# Substitutions in a minibinder for a subunit of DNA polymerase V

The starting design was a 64-residue minibinder whose strands lay against the autoproteolytic subunit of the error-prone translesion DNA polymerase V. All structures and binding changes described here were predicted by computation rather than observed in experiments.

Target sequence: MTVSAAQPSHASLARPHPAPEPCALPHPHITGRAGISGFPSPAEDYAGRTLDLNERLIKRPAATFFMTVAGDSMEGFGIYEGDTLVVDRSIDARPGHIVVALVEGEVVVKRYEMIGQRPYLSSGNALYPPVAIFDLECQVWGVVRSVIHEYAV

Starting design: SGKRVEIWMFDEDGEPWVELFIYDKEKDEAETFHVKRKDAEAKLKSRGIDIPITDENSGAVYHV

A model of the two together, with the target as the first chain:
């Protein structure tokens, strides 16, 4: 009937700054190819292109929340334990979206799929087969727009 | 018009509560209210939103 400590809420989640200071940084036209000998200078690219990650990753700040991934079931979609999910609650979920959902009172991160006209939640991993949700309590909380994966340094 | 309203029901300390998430798509503005279930309908009406609160609409999304 109710979901308590497991339910995501605005009070318990990190959110974007509502008016962040602009942080446009160089975005040169290069790739990370090994052995590139003609590597363009950053000064040449600074003249024409910048990137602000807040603008790139946060389309609707008021509806955006950050969540930390627990577990490894979503590695088939490039989502690893400890990653930060950028979750947008303004988007109606559609097949193919990665969603944060409450399924039988538990918060899960899965891909929403339609298989044979029936909805499923999948992990993209053969060890975790798709779960049919037609007969389950399942409510989508938000759609994952991007993942931030940080390496140890 | 142009608002996304979500109703989430939960139990806190043995009492039924509701989280109301009201998002204005045009302005990119959101309001969140945590109220006892018995007060949730009045809270929505105070925001100009006429949606009844029932056990069946937890997790429901309304476009108003």
């Amino acid at each position: 009937m109710t979901v308590s400590a497991a339910q995501p809420s605005h009070a318990s989640l990190a959110r974007p700054h509502p008016a962040p200071e602009p942080c446009a940084l160089p975005h040169p036209h290069i790739t990370g190819r090994a052995g590139i000998s003609g590597f363009p200078s950053p000064a040449e690219d600074y003249a024409g292109r910048t990137l602000d990650l807040n603008e790139r990753l946060i389309k609707r700040p008021a509806a955006t929340f950050f969540m930390t991934v627990a577990g490894d079931s979503m590695e088939g979609f490039g989502i690893y334990e400890g990653d930060t999910l950028v979750v947008d609650r303004s988007i109606d979920a559609r097949p193919g979206h990665i969603v944060v959902a409450l399924v039988e009172g538990e918060v899960v991160v899965k891909r929403y799929e339609m298989i044979g006209q029936r909805p499923y939640l999948s992990s993209g991993n053969a060890l975790y087969p798709p779960v049919a949700i037609f007969d389950l309590e399942c409510q989508v909380w938000g759609v994952v727009r991007s993942v931030i994966h940080e390496y140890a340094v | 018009s142009g608002k996304r309203v979500e109703i989430w029901m939960f139990d806190e300390d043995g009492e039924p509560w509701v989280e109301l998430f009201i998002y204005d798509k045009e302005k990119d503005e959101a309001e969140t209210f945590h109220v006892k279930r018995k007060d949730a309908e009045a809270k929505l009406k105070s925001r100009g939103i006429d949606i009844p609160i029932t056990d069946e609409n937890s997790g429901a999304v309304y476009h108003v």

On the binder's first strand, R4 and E6 formed salt bridges with target D92 and R89, respectively, while W8 rested against target Q7, L102 and Q139 through W141. On the second, E19 also paired with R89, F21 covered target A63, F65 and R89, and Y23 met target R60, A62, A63 and S90.

Each trial modified the best design so far, called the template.

## Trial 1: W8→S

With W8→S engineered into the binder, the target was predicted to find it a tighter partner. Serine gave up the broad packing of tryptophan and hydrogen-bonded to target Q139, as did binder E6 nearby. A small polar residue may have let the first strand settle more comfortably against the target. This variant became the template.

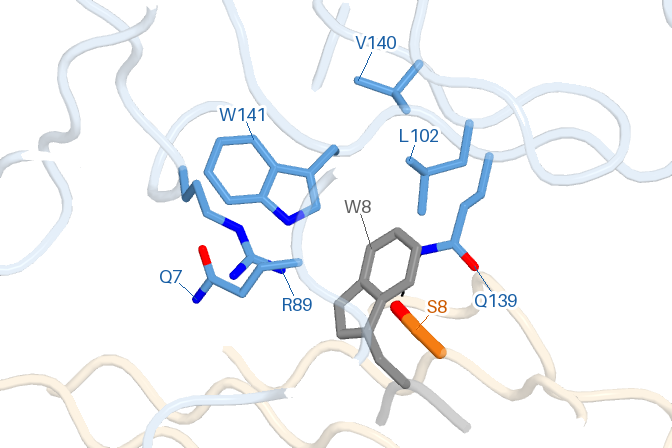
W8→S, with the old side chain in gray, the new one in orange, and target residues including Q7, Q139 and W141 in blue. Only one of the repeated predictions is pictured each time, with dashes for its possible hydrogen bonds; the text follows the consensus of the predictions, so the two can differ.

## Trial 2: E26→K

Edited by E26→K, the binder was expected to bind about as strongly as before. Neither residue at this loop position touched the target steadily, which probably explains why reversing the charge mattered little. Binder F10 gained a contact with target Q7, but the substitution was not kept.

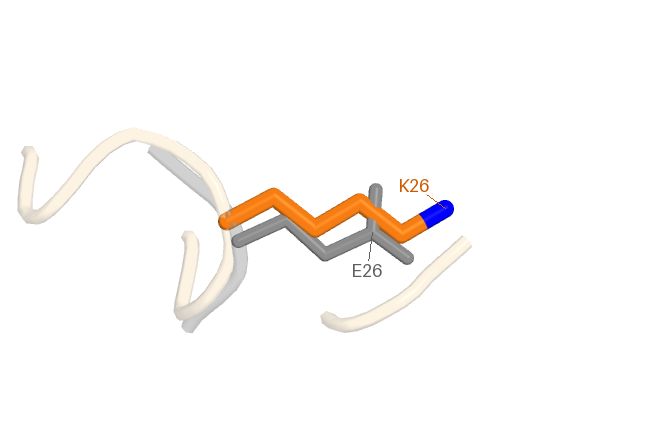
E26→K, with no target residue near enough to draw.

## Trial 3: D11→E, K25→Y and K45→R

The outcome of combining D11→E, K25→Y and K45→R was a predicted gain in binding. Binder K25, in a loop, had held its positive charge close to that of target R60. Tyrosine removed this pairing of like charges, lay against R60 and S90, and hydrogen-bonded to the S90 backbone.

Binder positions 11, on the first strand, and 45, in the helix, had no lasting target contact before or after. Y25 was thus a plausible contributor, though this trial could not separate the effects. All three substitutions entered the template.

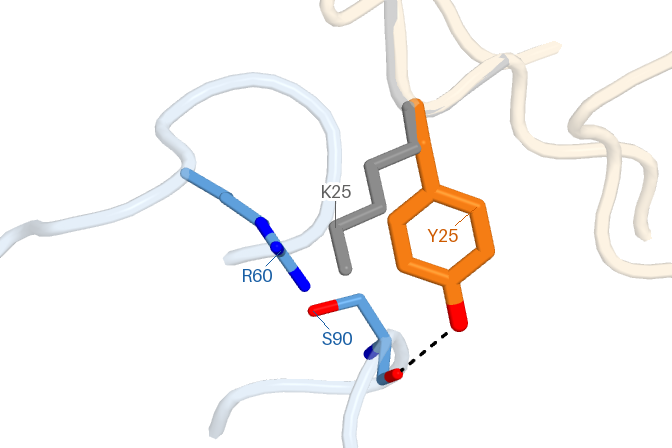
K25→Y beside target R60 and S90.

## Trial 4: S8→F, F21→H and T32→I

When S8→F, F21→H and T32→I were put into the binder, computed affinity fell sharply. In the template, S8 had hydrogen-bonded to target Q139, third-strand T32 had done so to target H10, and F21 had covered H10, A63, F65 and R89. The substitutions removed both hydroxyls and made the ring at 21 more polar. The variant could not be placed reliably on the target, so no new contacts explained the loss, and no single substitution could be blamed. None was kept.

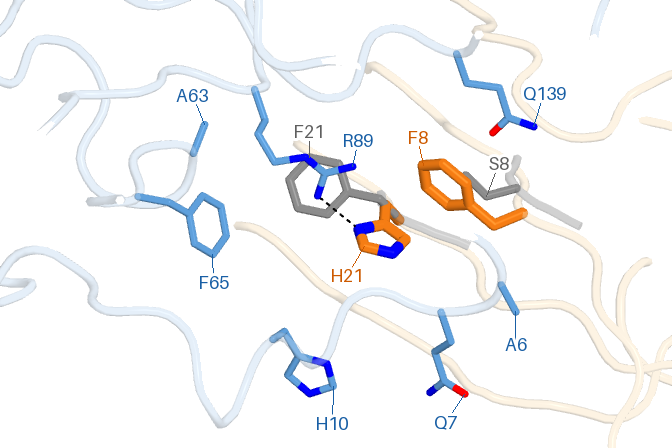
S8→F and F21→H among target residues including H10, F65, R89 and Q139.

## Trial 5: Y25→E

Summed up in a word, the prediction for Y25→E was worse. Glutamate only grazed target R60 and lost the packing and backbone hydrogen bond at S90. An opposite charge near R60 was apparently no replacement for an aromatic ring bearing a hydroxyl, and the template retained Y25.

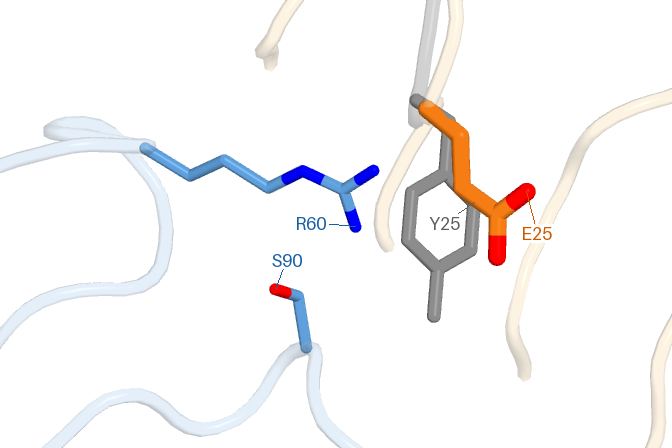
Y25→E beside target R60 and S90.

## Trial 6: R4→H

Introducing R4→H greatly decreased the binder's predicted affinity. Histidine still touched target S90 and hydrogen-bonded to the R89 backbone, but lost the bond to the S90 backbone and the salt bridge with D92. Being shorter and mostly uncharged, it probably could not span these partners as arginine did. R4 stayed.

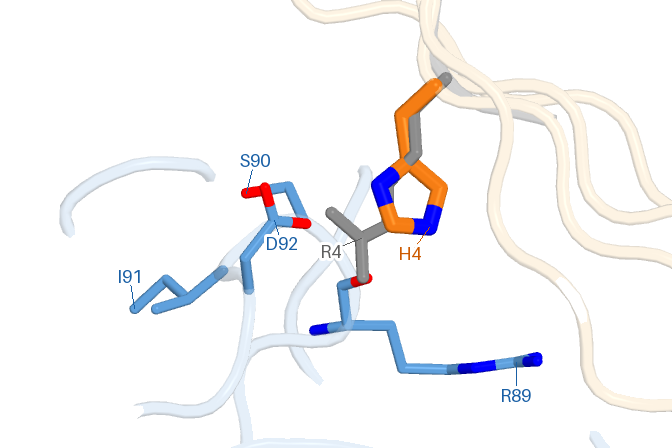
R4→H with target R89, S90, I91 and D92.

## Trial 7: E6→V

With E6→V built in, the binder was modelled as an essentially unchanged partner for the target. Valine gave up the salt bridge with target R89 and scarcely reached that residue. Meanwhile, binder S58 and the M9 backbone gained hydrogen bonds to target Q139, and binder F10 met target Q7. These contacts may have compensated, or the salt bridge may have been worth little. The template was left as it was.

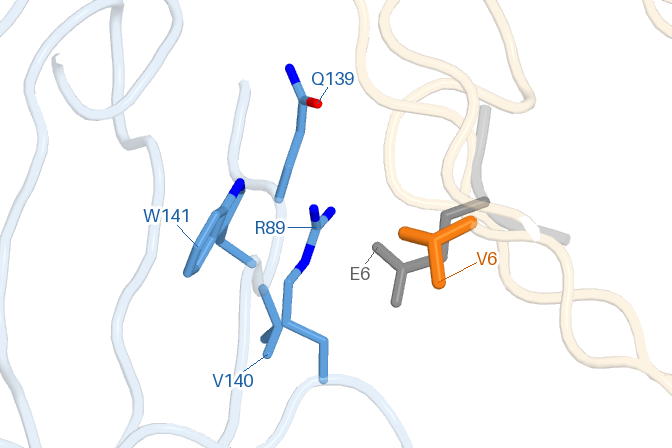
E6→V with target R89, Q139, V140 and W141.

## Trial 8: K3→R

After K3→R, the binder was predicted to hold the target about as strongly. Although next to R4 on the first strand, this position made no steady target contact with either basic side chain. The substitution was not carried forward.

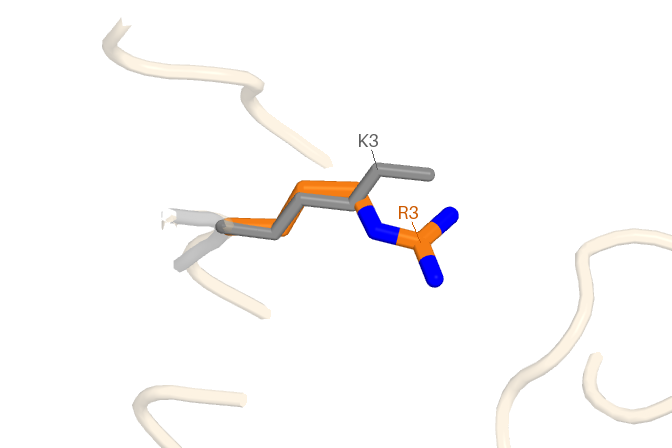
K3→R, with no target residue within drawing distance.

## Trial 9: E6→K

The outcome of E6→K was a computed gain in binding. The salt bridge with target R89 gave way to a hydrogen bond from lysine to the backbone of target V140. Together with the valine result, this suggested that position 6 did not need an acid, perhaps because binder E19 already offered R89 a countercharge. K6 joined the template.

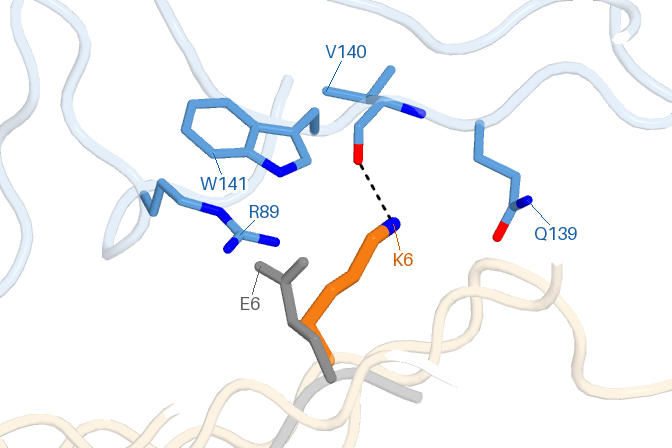
E6→K with target R89, Q139, V140 and W141.

## Trial 10: K6→N

When K6→N was put into the binder, predicted affinity rose. Asparagine traded the hydrogen bond to the target's V140 backbone for one to its R89 backbone. A short, neutral amide may have suited the site by bonding to the main chain without bringing a positive charge near R89. N6 was carried forward.

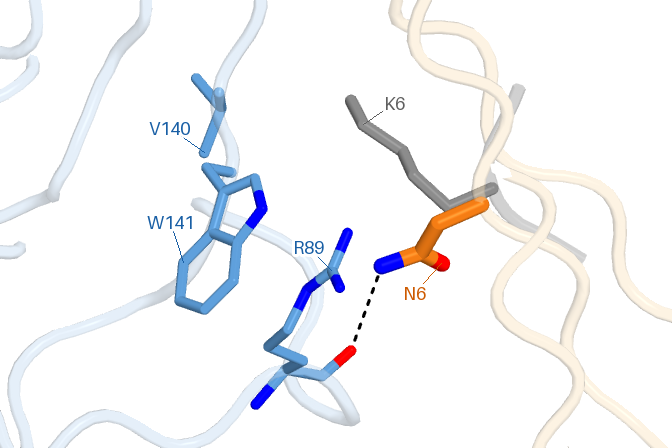
K6→N with target R89, V140 and W141.

## Trial 11: D55→E

In a word, the modelled effect of D55→E was neutral. The substitution lengthened an acidic loop residue that had no persistent contact with the target in either form. The template kept D55.

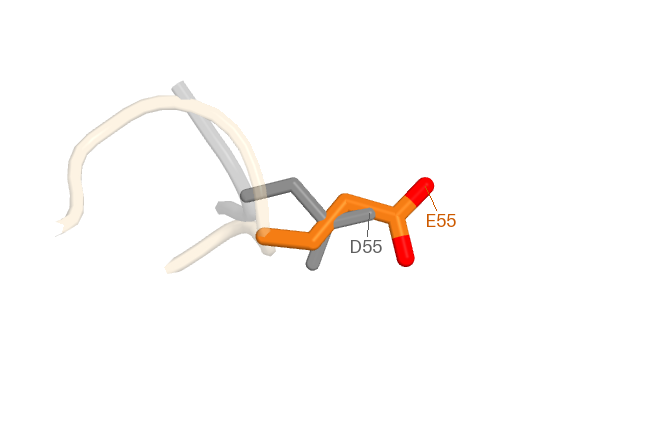
D55→E, with no target residue close enough to show.

## Trial 12: F21→D

Introducing F21→D decreased computed affinity by a wide margin. Aspartate formed a salt bridge with target R89 but gave up the ring's packing against A63, F65 and R89. The binder shifted, and hydrogen bonds from its R4, N6 and M9 to target S90, R89 and Q139, respectively, disappeared. A charge pair seemingly could not replace nonpolar cover of this patch. The variant was set aside.

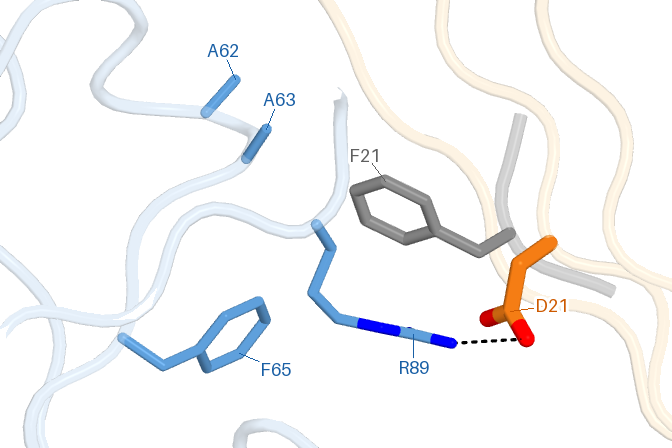
F21→D facing target A62, A63, F65 and R89.

## Trial 13: R4→Y

With R4→Y engineered in, the binder was expected to be a much looser partner. Tyrosine lay against target R89 and S90 and kept the R89 backbone hydrogen bond, but lost those to S90 and I91, along with the D92 salt bridge. Contacts made by binder N6, E19 and D28 were also disturbed. As with histidine, a ring appeared unable to stand in for arginine's charged, hydrogen-bonding tip. R4 remained.

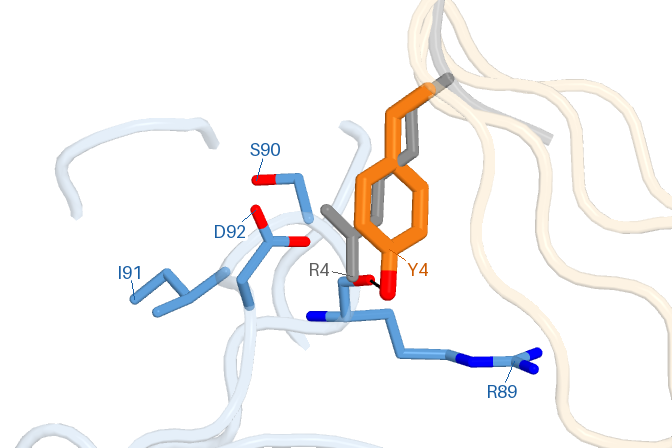
R4→Y with target R89, S90, I91 and D92.

## Trial 14: Y25→P

Edited by Y25→P, the binder was predicted to bind far less strongly. Proline kept none of tyrosine's contacts with target R60 and S90, and binder R4, N6 and E19 lost hydrogen bonds as well. Its constrained backbone may have distorted the loop, which would explain a larger loss than with glutamate. The substitution was dropped.

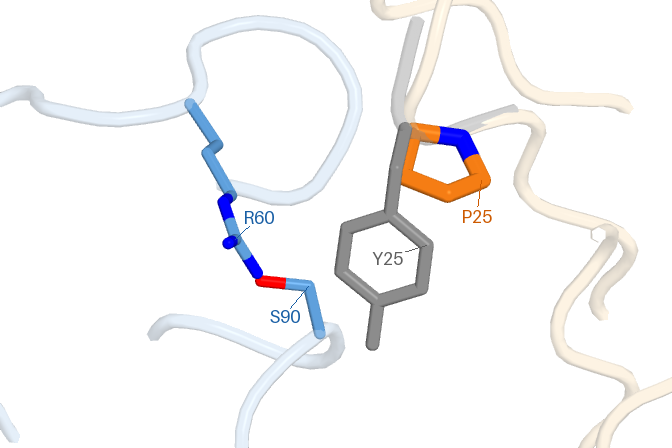
Y25→P beside target R60 and S90.

## Trial 15: F21→V

The outcome of F21→V was a large loss of modelled binding. Valine touched target H10 instead of A63, F65 and R89. Binder S8 regained a hydrogen bond to target Q139, but its neighbors N6, M9 and F10 lost contacts. Nonpolar character alone seemed insufficient without the reach and flat face of phenylalanine. F21 was retained.

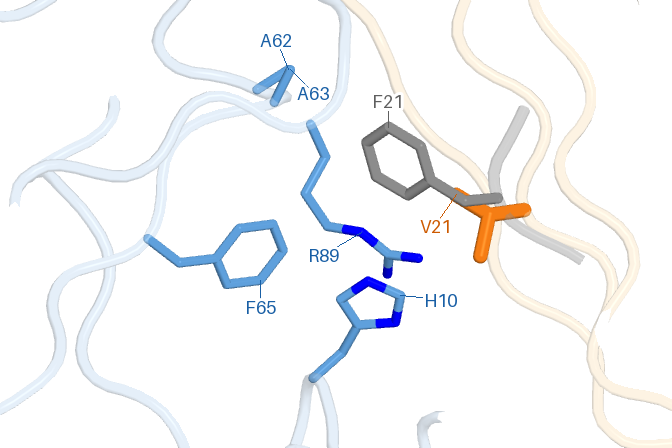
F21→V among target H10, A62, A63, F65 and R89.

## Trial 16: D28→E

When D28→E was placed in the binder's third strand, predicted affinity fell. Aspartate had nestled against target R60 and A62 and hydrogen-bonded to the A62 backbone, whereas glutamate only brushed A62. Binder E19 also lost its hydrogen bond to target H10. Since the charge was the same, the extra length probably spoiled the fit. The template kept D28.

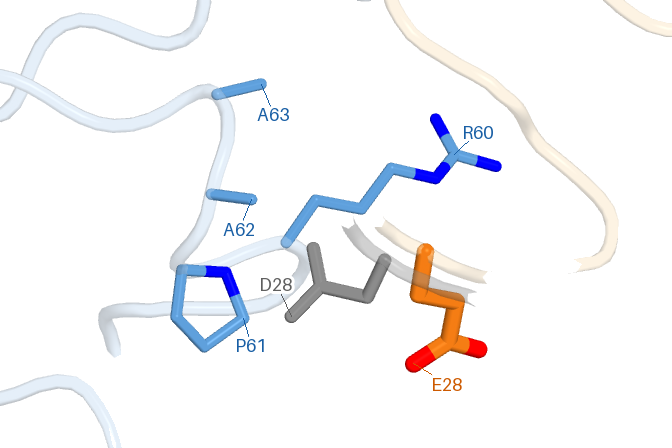
D28→E with target R60, P61, A62 and A63.

## The final design and what the target favors

The best design was the template from trial 10, which was predicted to bind far better than the starting design. It carried E6→N, W8→S, D11→E, K25→Y and K45→R.

Final design: SGKRVNISMFEEDGEPWVELFIYDYEKDEAETFHVKRKDAEAKLRSRGIDIPITDENSGAVYHV

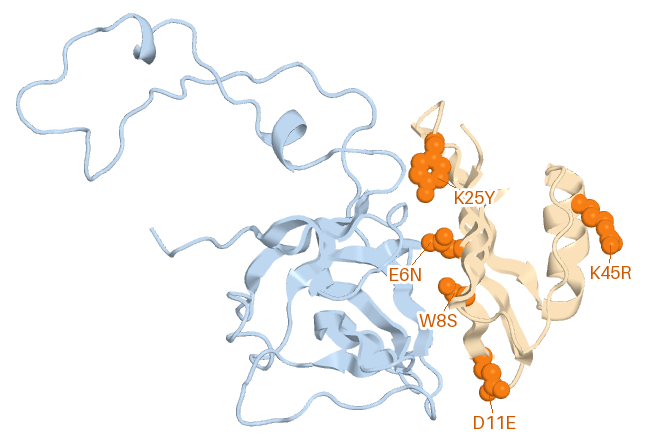
The whole final complex, with the target in pale blue, the binder in pale orange and side chains that differ from the start as orange spheres.

The predictions favored a binder that engaged target R60 through F65 and R89 through D92. Binder position 4 called for arginine, reaching both D92 and the adjacent backbone. Position 21 called for phenylalanine over A63, F65 and R89, and position 25 for tyrosine against R60 and S90. Compact polar residues were preferred nearby: asparagine at 6, serine rather than tryptophan at 8, and aspartate at 28. Binder E19 and Y23 also lay in the interface but were never varied.

The predictions argued against histidine or tyrosine at 4, small side chains at 21, glutamate or proline at 25, and a longer acid at 28. Single substitutions away from the interface changed little. Near the target's arginines, close packing and hydrogen bonds to the backbone were favored over simply adding an opposite charge.